# Substitutions in a minibinder against a bacterial pyrophosphokinase

The target is bacterial 2-amino-4-hydroxy-6-hydroxymethyldihydropteridine pyrophosphokinase: MKNDNKLIAWISLGSNLGERLSYIKYGLKQLDEIFTDSKHSKIIETSALNAEGNLTPQPSYLNAVCCGIFYDKPEALLKKLNNIETSAGRNSMEKGKYMPRTLDLDILIIEKNGNLLITDTNELVLPHPRLLQRKFLLELLSELGFNLLRLEKKR

The starting binder has 89 residues: SKKLTKKQKEGEDLIDELFKFGRKLLKKDITEEEKEKTIKSIVKKLKKQGFSEERIKKVEEVLKNGKPREQLLIILTVAQEIYLRIKNQ

Co-folded model of the target and the binder:
Amino acid sequence: MKNDNKLIAWISLGSNLGERLSYIKYGLKQLDEIFTDSKHSKIIETSALNAEGNLTPQPSYLNAVCCGIFYDKPEALLKKLNNIETSAGRNSMEKGKYMPRTLDLDILIIEKNGNLLITDTNELVLPHPRLLQRKFLLELLSELGFNLLRLEKKR
Amino acid sequence: SKKLTKKQKEGEDLIDELFKFGRKLLKKDITEEEKEKTIKSIVKKLKKQGFSEERIKKVEEVLKNGKPREQLLIILTVAQEIYLRIKNQ
């Protein structure tokens, strides 16, 4: 039985190994199945080169953001995201090879009742620390209509 | 490419500074002296970015005296405002 656990959640997707676009598209499709009214940002590529131009031979990332309505607790959402990540790892290991993670899903932001959810537990830190490290996430969030002025106002 | 004006580059640097400050606030890893110094730096740079004195006073008040949720929200809001100014130029 579902209670009045209505959340608006903002999920980052990242992939830097293998069939990156396929993994991003898979993640987005899986999120569409767990969210109501899901929306997708554009998919962008971000470099792993350091700011001084020194070669750091790390694969670049494809990144996207998805938002949608989730009718359960944040912990339930986290479990579903972990399952999606695991399934993407299993797909990339069909040949029995050891591989780094091919799809990273992070909860960036949860909005509940017009308020930003702030939490800092062993299992869930919101807003996600990565949000405060990656300016491109601000671009993708803005594309989806994330409006911080609305949340800044008092009720 | 990376053809940002100096003002736009300063704006991106200010976003970085805001994000670093937000991370320290979340970890509660900042002294009151560091907090005051950082807020002063942010206020000065917001003026250079063309924020109104009224907006800057609001930001300063929240960063100094706000609850953690309010501080985090205004950091993200100001960062988004700077980003949109850069994008629209």

The site combines nonpolar target residues, including Ile118, Pro127, Leu131, Leu132, Leu138, Leu148 and Leu149, with the charged Lys135, Glu139 and Glu152. The binder meets it mainly through helices 1 and 4. Below, residues numbered above 100 belong to the target, and all others to the binder.

All structures and outcomes here are computed predictions, and none has been confirmed by experiment. Each candidate is compared with the parent sequence, meaning the best design so far, and only a substitution that improves on it is carried forward.

## F19Y

What does adding a hydroxyl to Phe19 in helix 1 do?

Result: The prediction is about level, and Phe19 stays. Phenylalanine lies against target Leu132, Lys135 and Leu138. Tyrosine keeps only Leu132, while binder Tyr83 picks up Leu138, which may compensate.

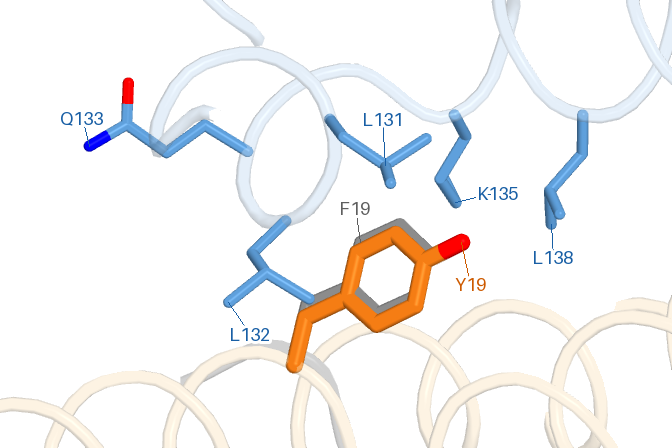
F19Y near Leu132, Lys135 and Leu138, with the old side chain gray, the new one orange and target residues blue. Here and below, any dashes link polar atoms that lie close in one sampled model; a bond that most other predictions lack is treated as absent in the text.

## Y83L

How does leucine compare with Tyr83 in helix 4?

Result: It brings a predicted gain and enters the parent sequence. Tyrosine contacts target Glu139, whereas leucine also reaches Leu138. This nonpolar pairing probably outweighs the loss of binder Lys58's salt bridge to target Glu152.

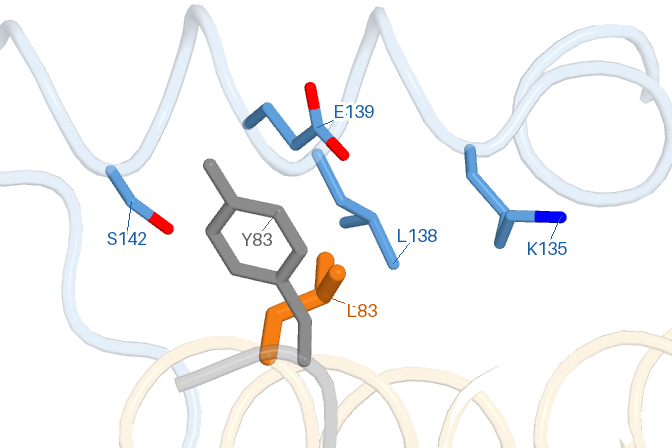
Y83L beside target Leu138 and Glu139.

## L26Y

What happens when Leu26 in helix 1 becomes tyrosine?

Result: Predicted affinity hardly moves, so Leu26 remains. Leucine only grazes target Leu132, while tyrosine forms a hydrogen bond to Asp120. That bond may merely replace bonds to water.

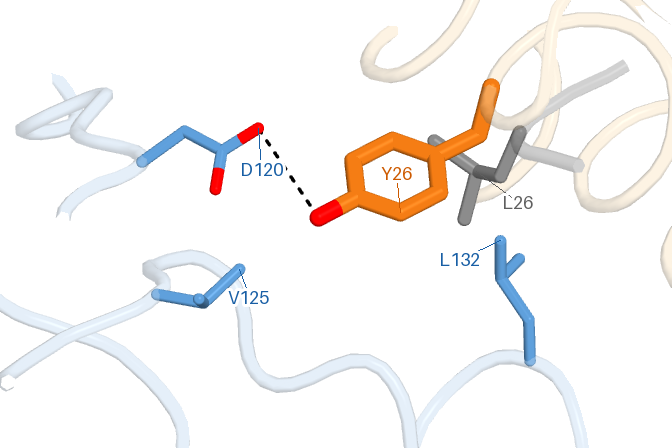
L26Y with target Asp120, Val125 and Leu132.

## G22W

What follows from replacing Gly22 in helix 1 with tryptophan?

Result: The predicted loss is large, and glycine is kept. Tryptophan rests on target Leu132, which glycine scarcely reaches, but binder Arg23 loses its packing there and Phe19 loses target Lys135. The bulky ring probably crowds its neighbours out of place.

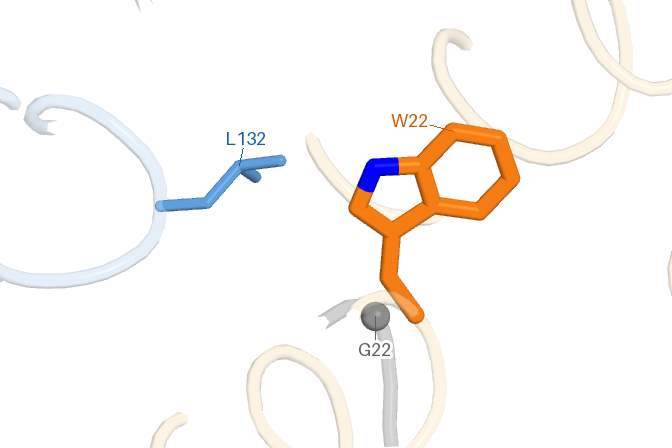
G22W next to target Leu132.

## L83V

How does the shorter valine fare at position 83?

Result: It comes out behind in the prediction, so Leu83 stays. Valine keeps target Glu139 but loses Leu138. Gains elsewhere, including a salt bridge from binder Lys87 to Glu139, do not make up the difference. Tyrosine also misses Leu138 in the starting design, suggesting that leucine's fit against it matters.

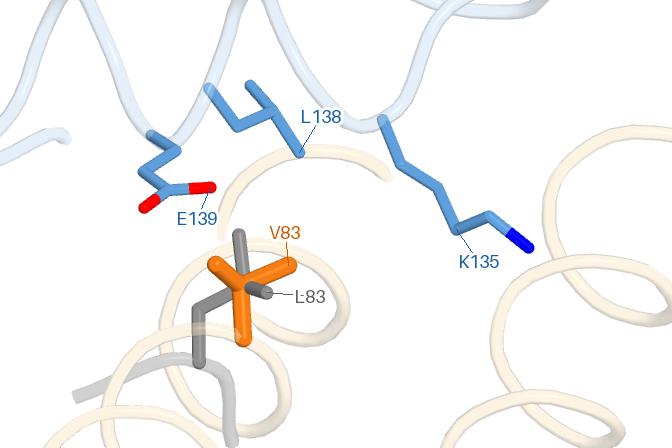
L83V beside target Leu138 and Glu139.

## L76F

What does phenylalanine do in place of Leu76 in helix 4?

Result: It is expected to hurt and is dropped. The ring retains leucine's contacts with target Leu131 and Leu132 and adds Pro127, with further packing gained elsewhere. These contacts do not explain the loss, although a rigid ring may fit this spot less comfortably.

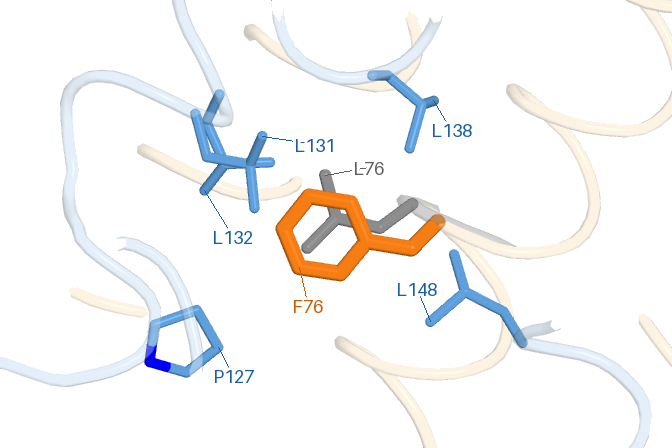
L76F among target Pro127, Leu131 and Leu132.

## I74L

Does it matter if Ile74 in helix 4 becomes its isomer, leucine?

Result: The two are comparable by the score, and Ile74 remains. Isoleucine's contact with target Glu152 fades with leucine, and binder Glu81 comes close to that like-charged residue, with little net effect.

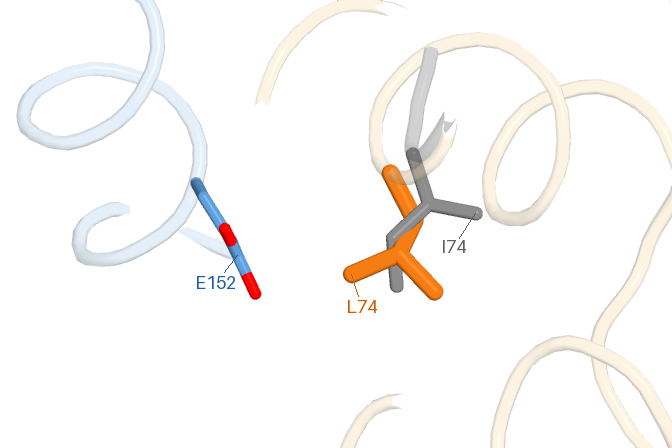
I74L near target Glu152.

## I15Q

What if Ile15 in helix 1 becomes polar glutamine?

Result: The prediction is essentially unchanged, as is the parent sequence. Both side chains lean on target Lys135, so this contact does not seem to require a fully nonpolar residue.

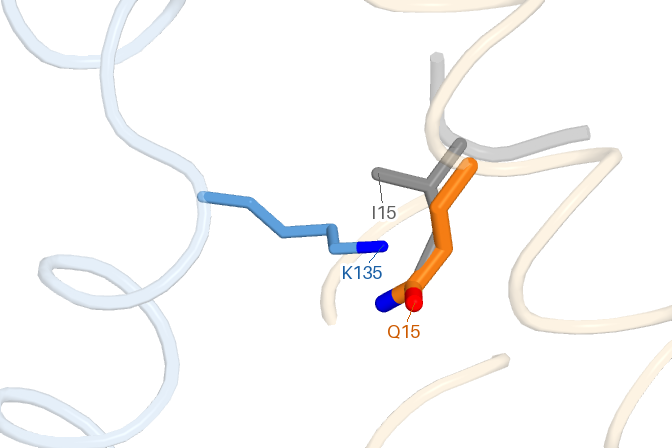
I15Q alongside target Lys135.

## R69L

What comes of trading Arg69 in helix 4 for uncharged leucine?

Result: Predicted affinity is higher, and Leu69 is carried forward. Arginine touches target Ile118 and Thr119, and leucine only Ile118. Elsewhere, binder Leu73 gains target Leu116, and the Lys58 salt bridge to Glu152 returns. A nonpolar partner plausibly suits Ile118, though these other shifts may contribute.

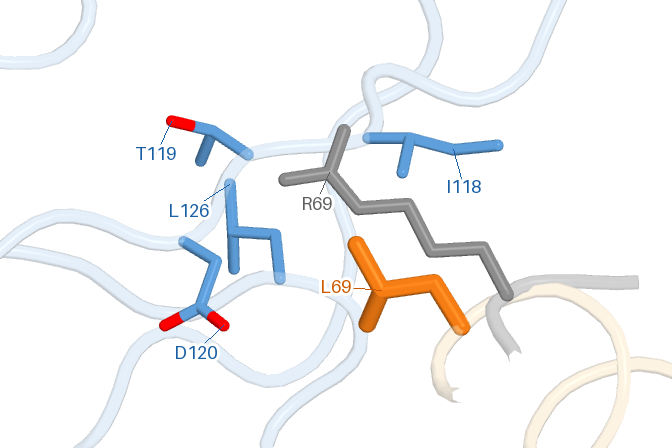
R69L by target Ile118 and Thr119.

## T77I

How does isoleucine perform in place of Thr77 in helix 4?

Result: It is roughly neutral in the prediction and is not adopted. Threonine meets target Leu148 and Leu149. Isoleucine holds Leu148 and exchanges Leu149 for Glu152, apparently an even trade.

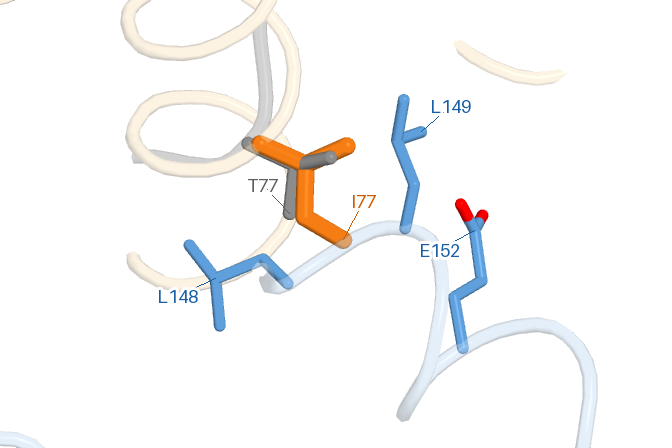
T77I with target Leu148, Leu149 and Glu152.

## L69W

What happens when Leu69 grows to tryptophan?

Result: Predicted affinity is similar, so leucine stays. Either residue sits against target Ile118. Taken with R69L, this suggests that nonpolar character counts for more than size here.

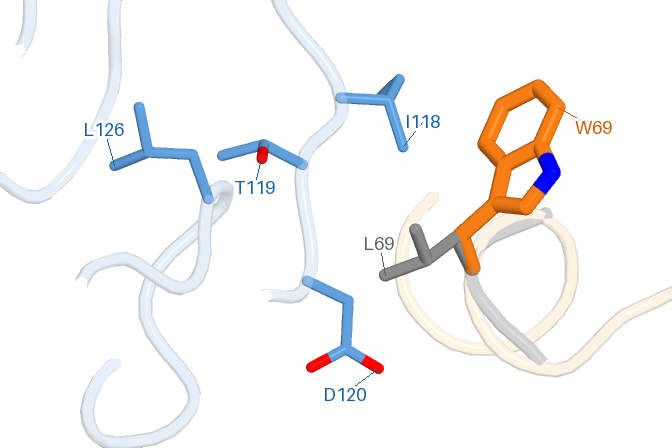
L69W near target Ile118 and Leu126.

## F19I

How does branched isoleucine compare with aromatic Phe19?

Result: It is far inferior by the score and is discarded. Isoleucine keeps target Leu132 and Lys135 but loses Leu138, while binder Arg23 gains a hydrogen bond to the Gln133 backbone. Tyrosine also loses Leu138 without penalty, albeit in an earlier parent sequence, so the missing ring may be the better explanation.

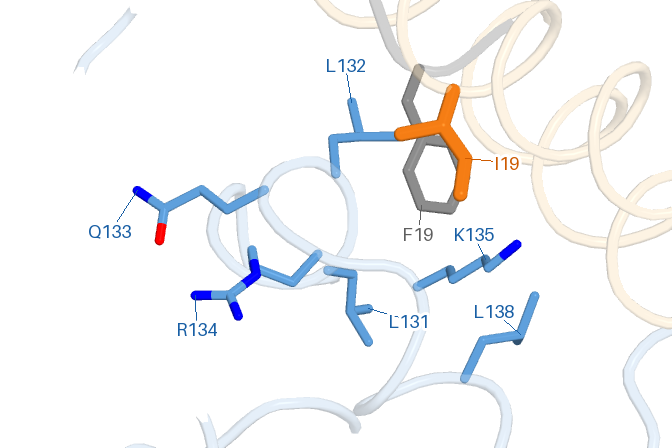
F19I among target Leu132, Lys135 and Leu138.

## F19E

What does negatively charged glutamate do at the same position?

Result: Predicted affinity is much lower, and Phe19 again remains. Glutamate touches target Leu132 and Lys135, loses Leu138 and forms no salt bridge with the lysine. Removing the ring and placing a charge beside leucines are both likely costs.

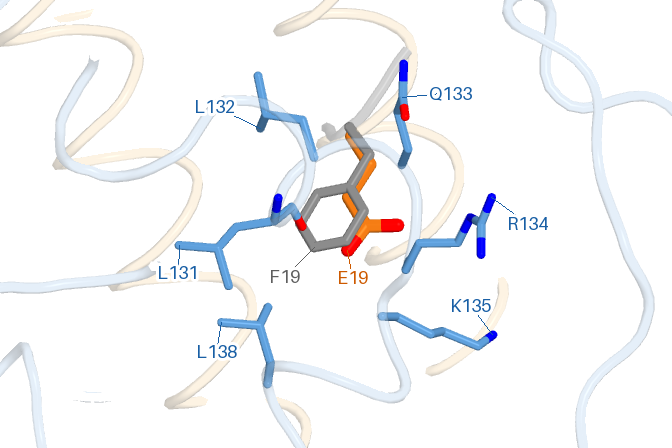
F19E with target Leu132, Arg134 and Lys135.

## E81V

What is the effect of changing Glu81 in helix 4 to valine?

Result: The candidate comes out ahead in the prediction and becomes the parent sequence. Both residues touch target Leu149, so the contacts alone give no reason. Valine is probably a better chemical match for leucine, and it removes a charge that can approach target Glu152, as seen with I74L.

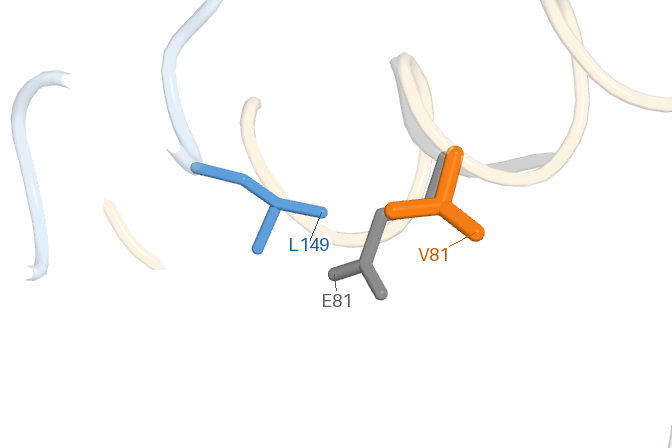
E81V beside target Leu149.

## L72F

What if Leu72 in helix 4 becomes phenylalanine?

Result: There is no clear predicted gain or loss, and Leu72 is retained. The ring adds target Pro129 and Leu131 to leucine's Pro127 and Leu132 contacts. Binder Phe19 meanwhile loses target Arg134, which may offset the broader packing.

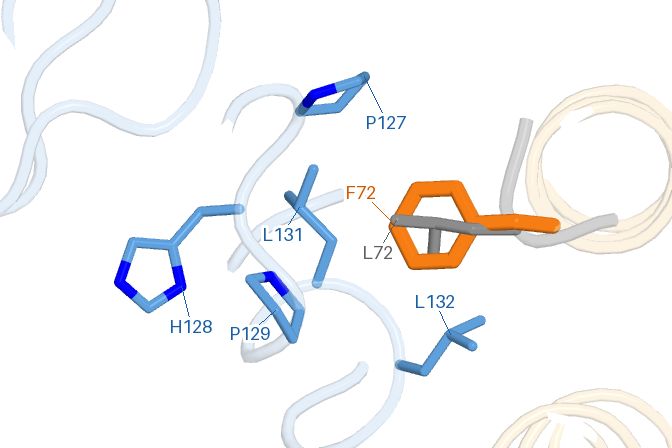
L72F among target Pro127, Pro129, Leu131 and Leu132.

## E12Q

What does neutralizing Glu12 in helix 1 with glutamine do?

Result: The candidate is about even by the score, so Glu12 stays. Glutamate only brushes target Lys135 in this parent sequence, despite their salt bridge in the starting design. Glutamine makes fuller contact with no evident benefit.

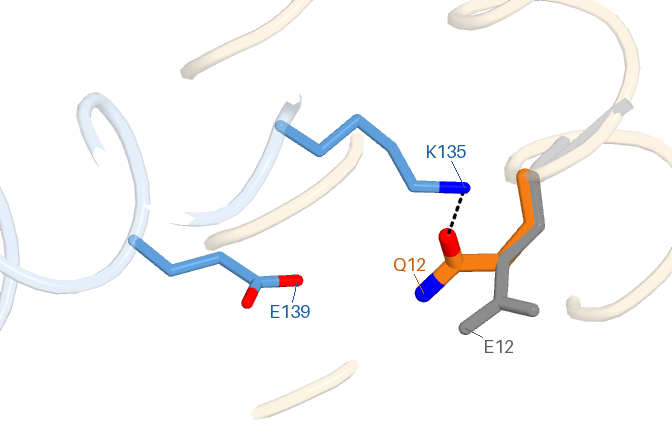
E12Q near target Lys135 and Glu139.

## Y83L/R69L/E81V

The best design overall carries these three substitutions: SKKLTKKQKEGEDLIDELFKFGRKLLKKDITEEEKEKTIKSIVKKLKKQGFSEERIKKVEEVLKNGKPLEQLLIILTVAQVILLRIKNQ

It is far superior to the starting binder by the score, and its interface is predicted with confidence.

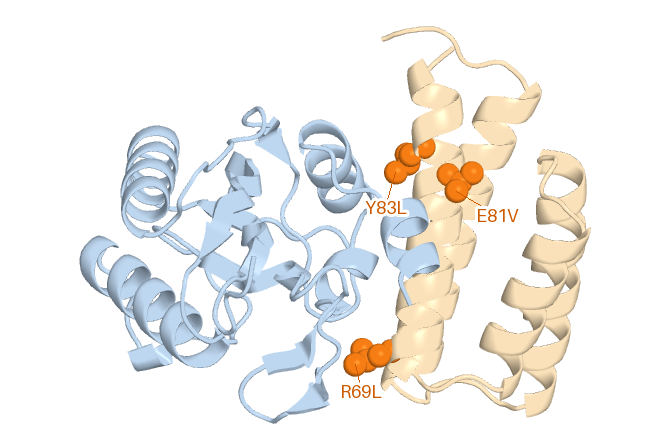
The whole final complex, with the target pale blue, the binder pale orange and the Y83L/R69L/E81V side chains as orange spheres.

## What this target wants from a binder

The predictions favor nonpolar side chains where binder helix 4 meets nonpolar target residues: leucine at 83 against Leu138, valine at 81 against Leu149, and leucine or tryptophan at 69 against Ile118. Around target Leu132, they favor an aromatic ring at binder position 19, glycine over tryptophan at 22, and leucine over phenylalanine at 76. Position 72 accepts leucine or phenylalanine.

Polar contacts complete the modelled interface. Binder Asp16 and Arg55 form salt bridges with target Lys135 and Glu152, respectively. Binder Arg23 hydrogen bonds to the backbone of Leu132 and Gln133, and Gln80 to Ser142 and the backbone of Phe146 and Leu148. No candidate varies these positions, so their individual worth is untested.

The predictions argue against removing the ring at 19, adding a bulky ring at 22 or 76, and shortening Leu83 to valine. The substitutions tried at 12, 15, 26, 74 and 77 make little difference. Overall, they appear to favor matching each side chain's shape and polarity to the target over simply adding contacts.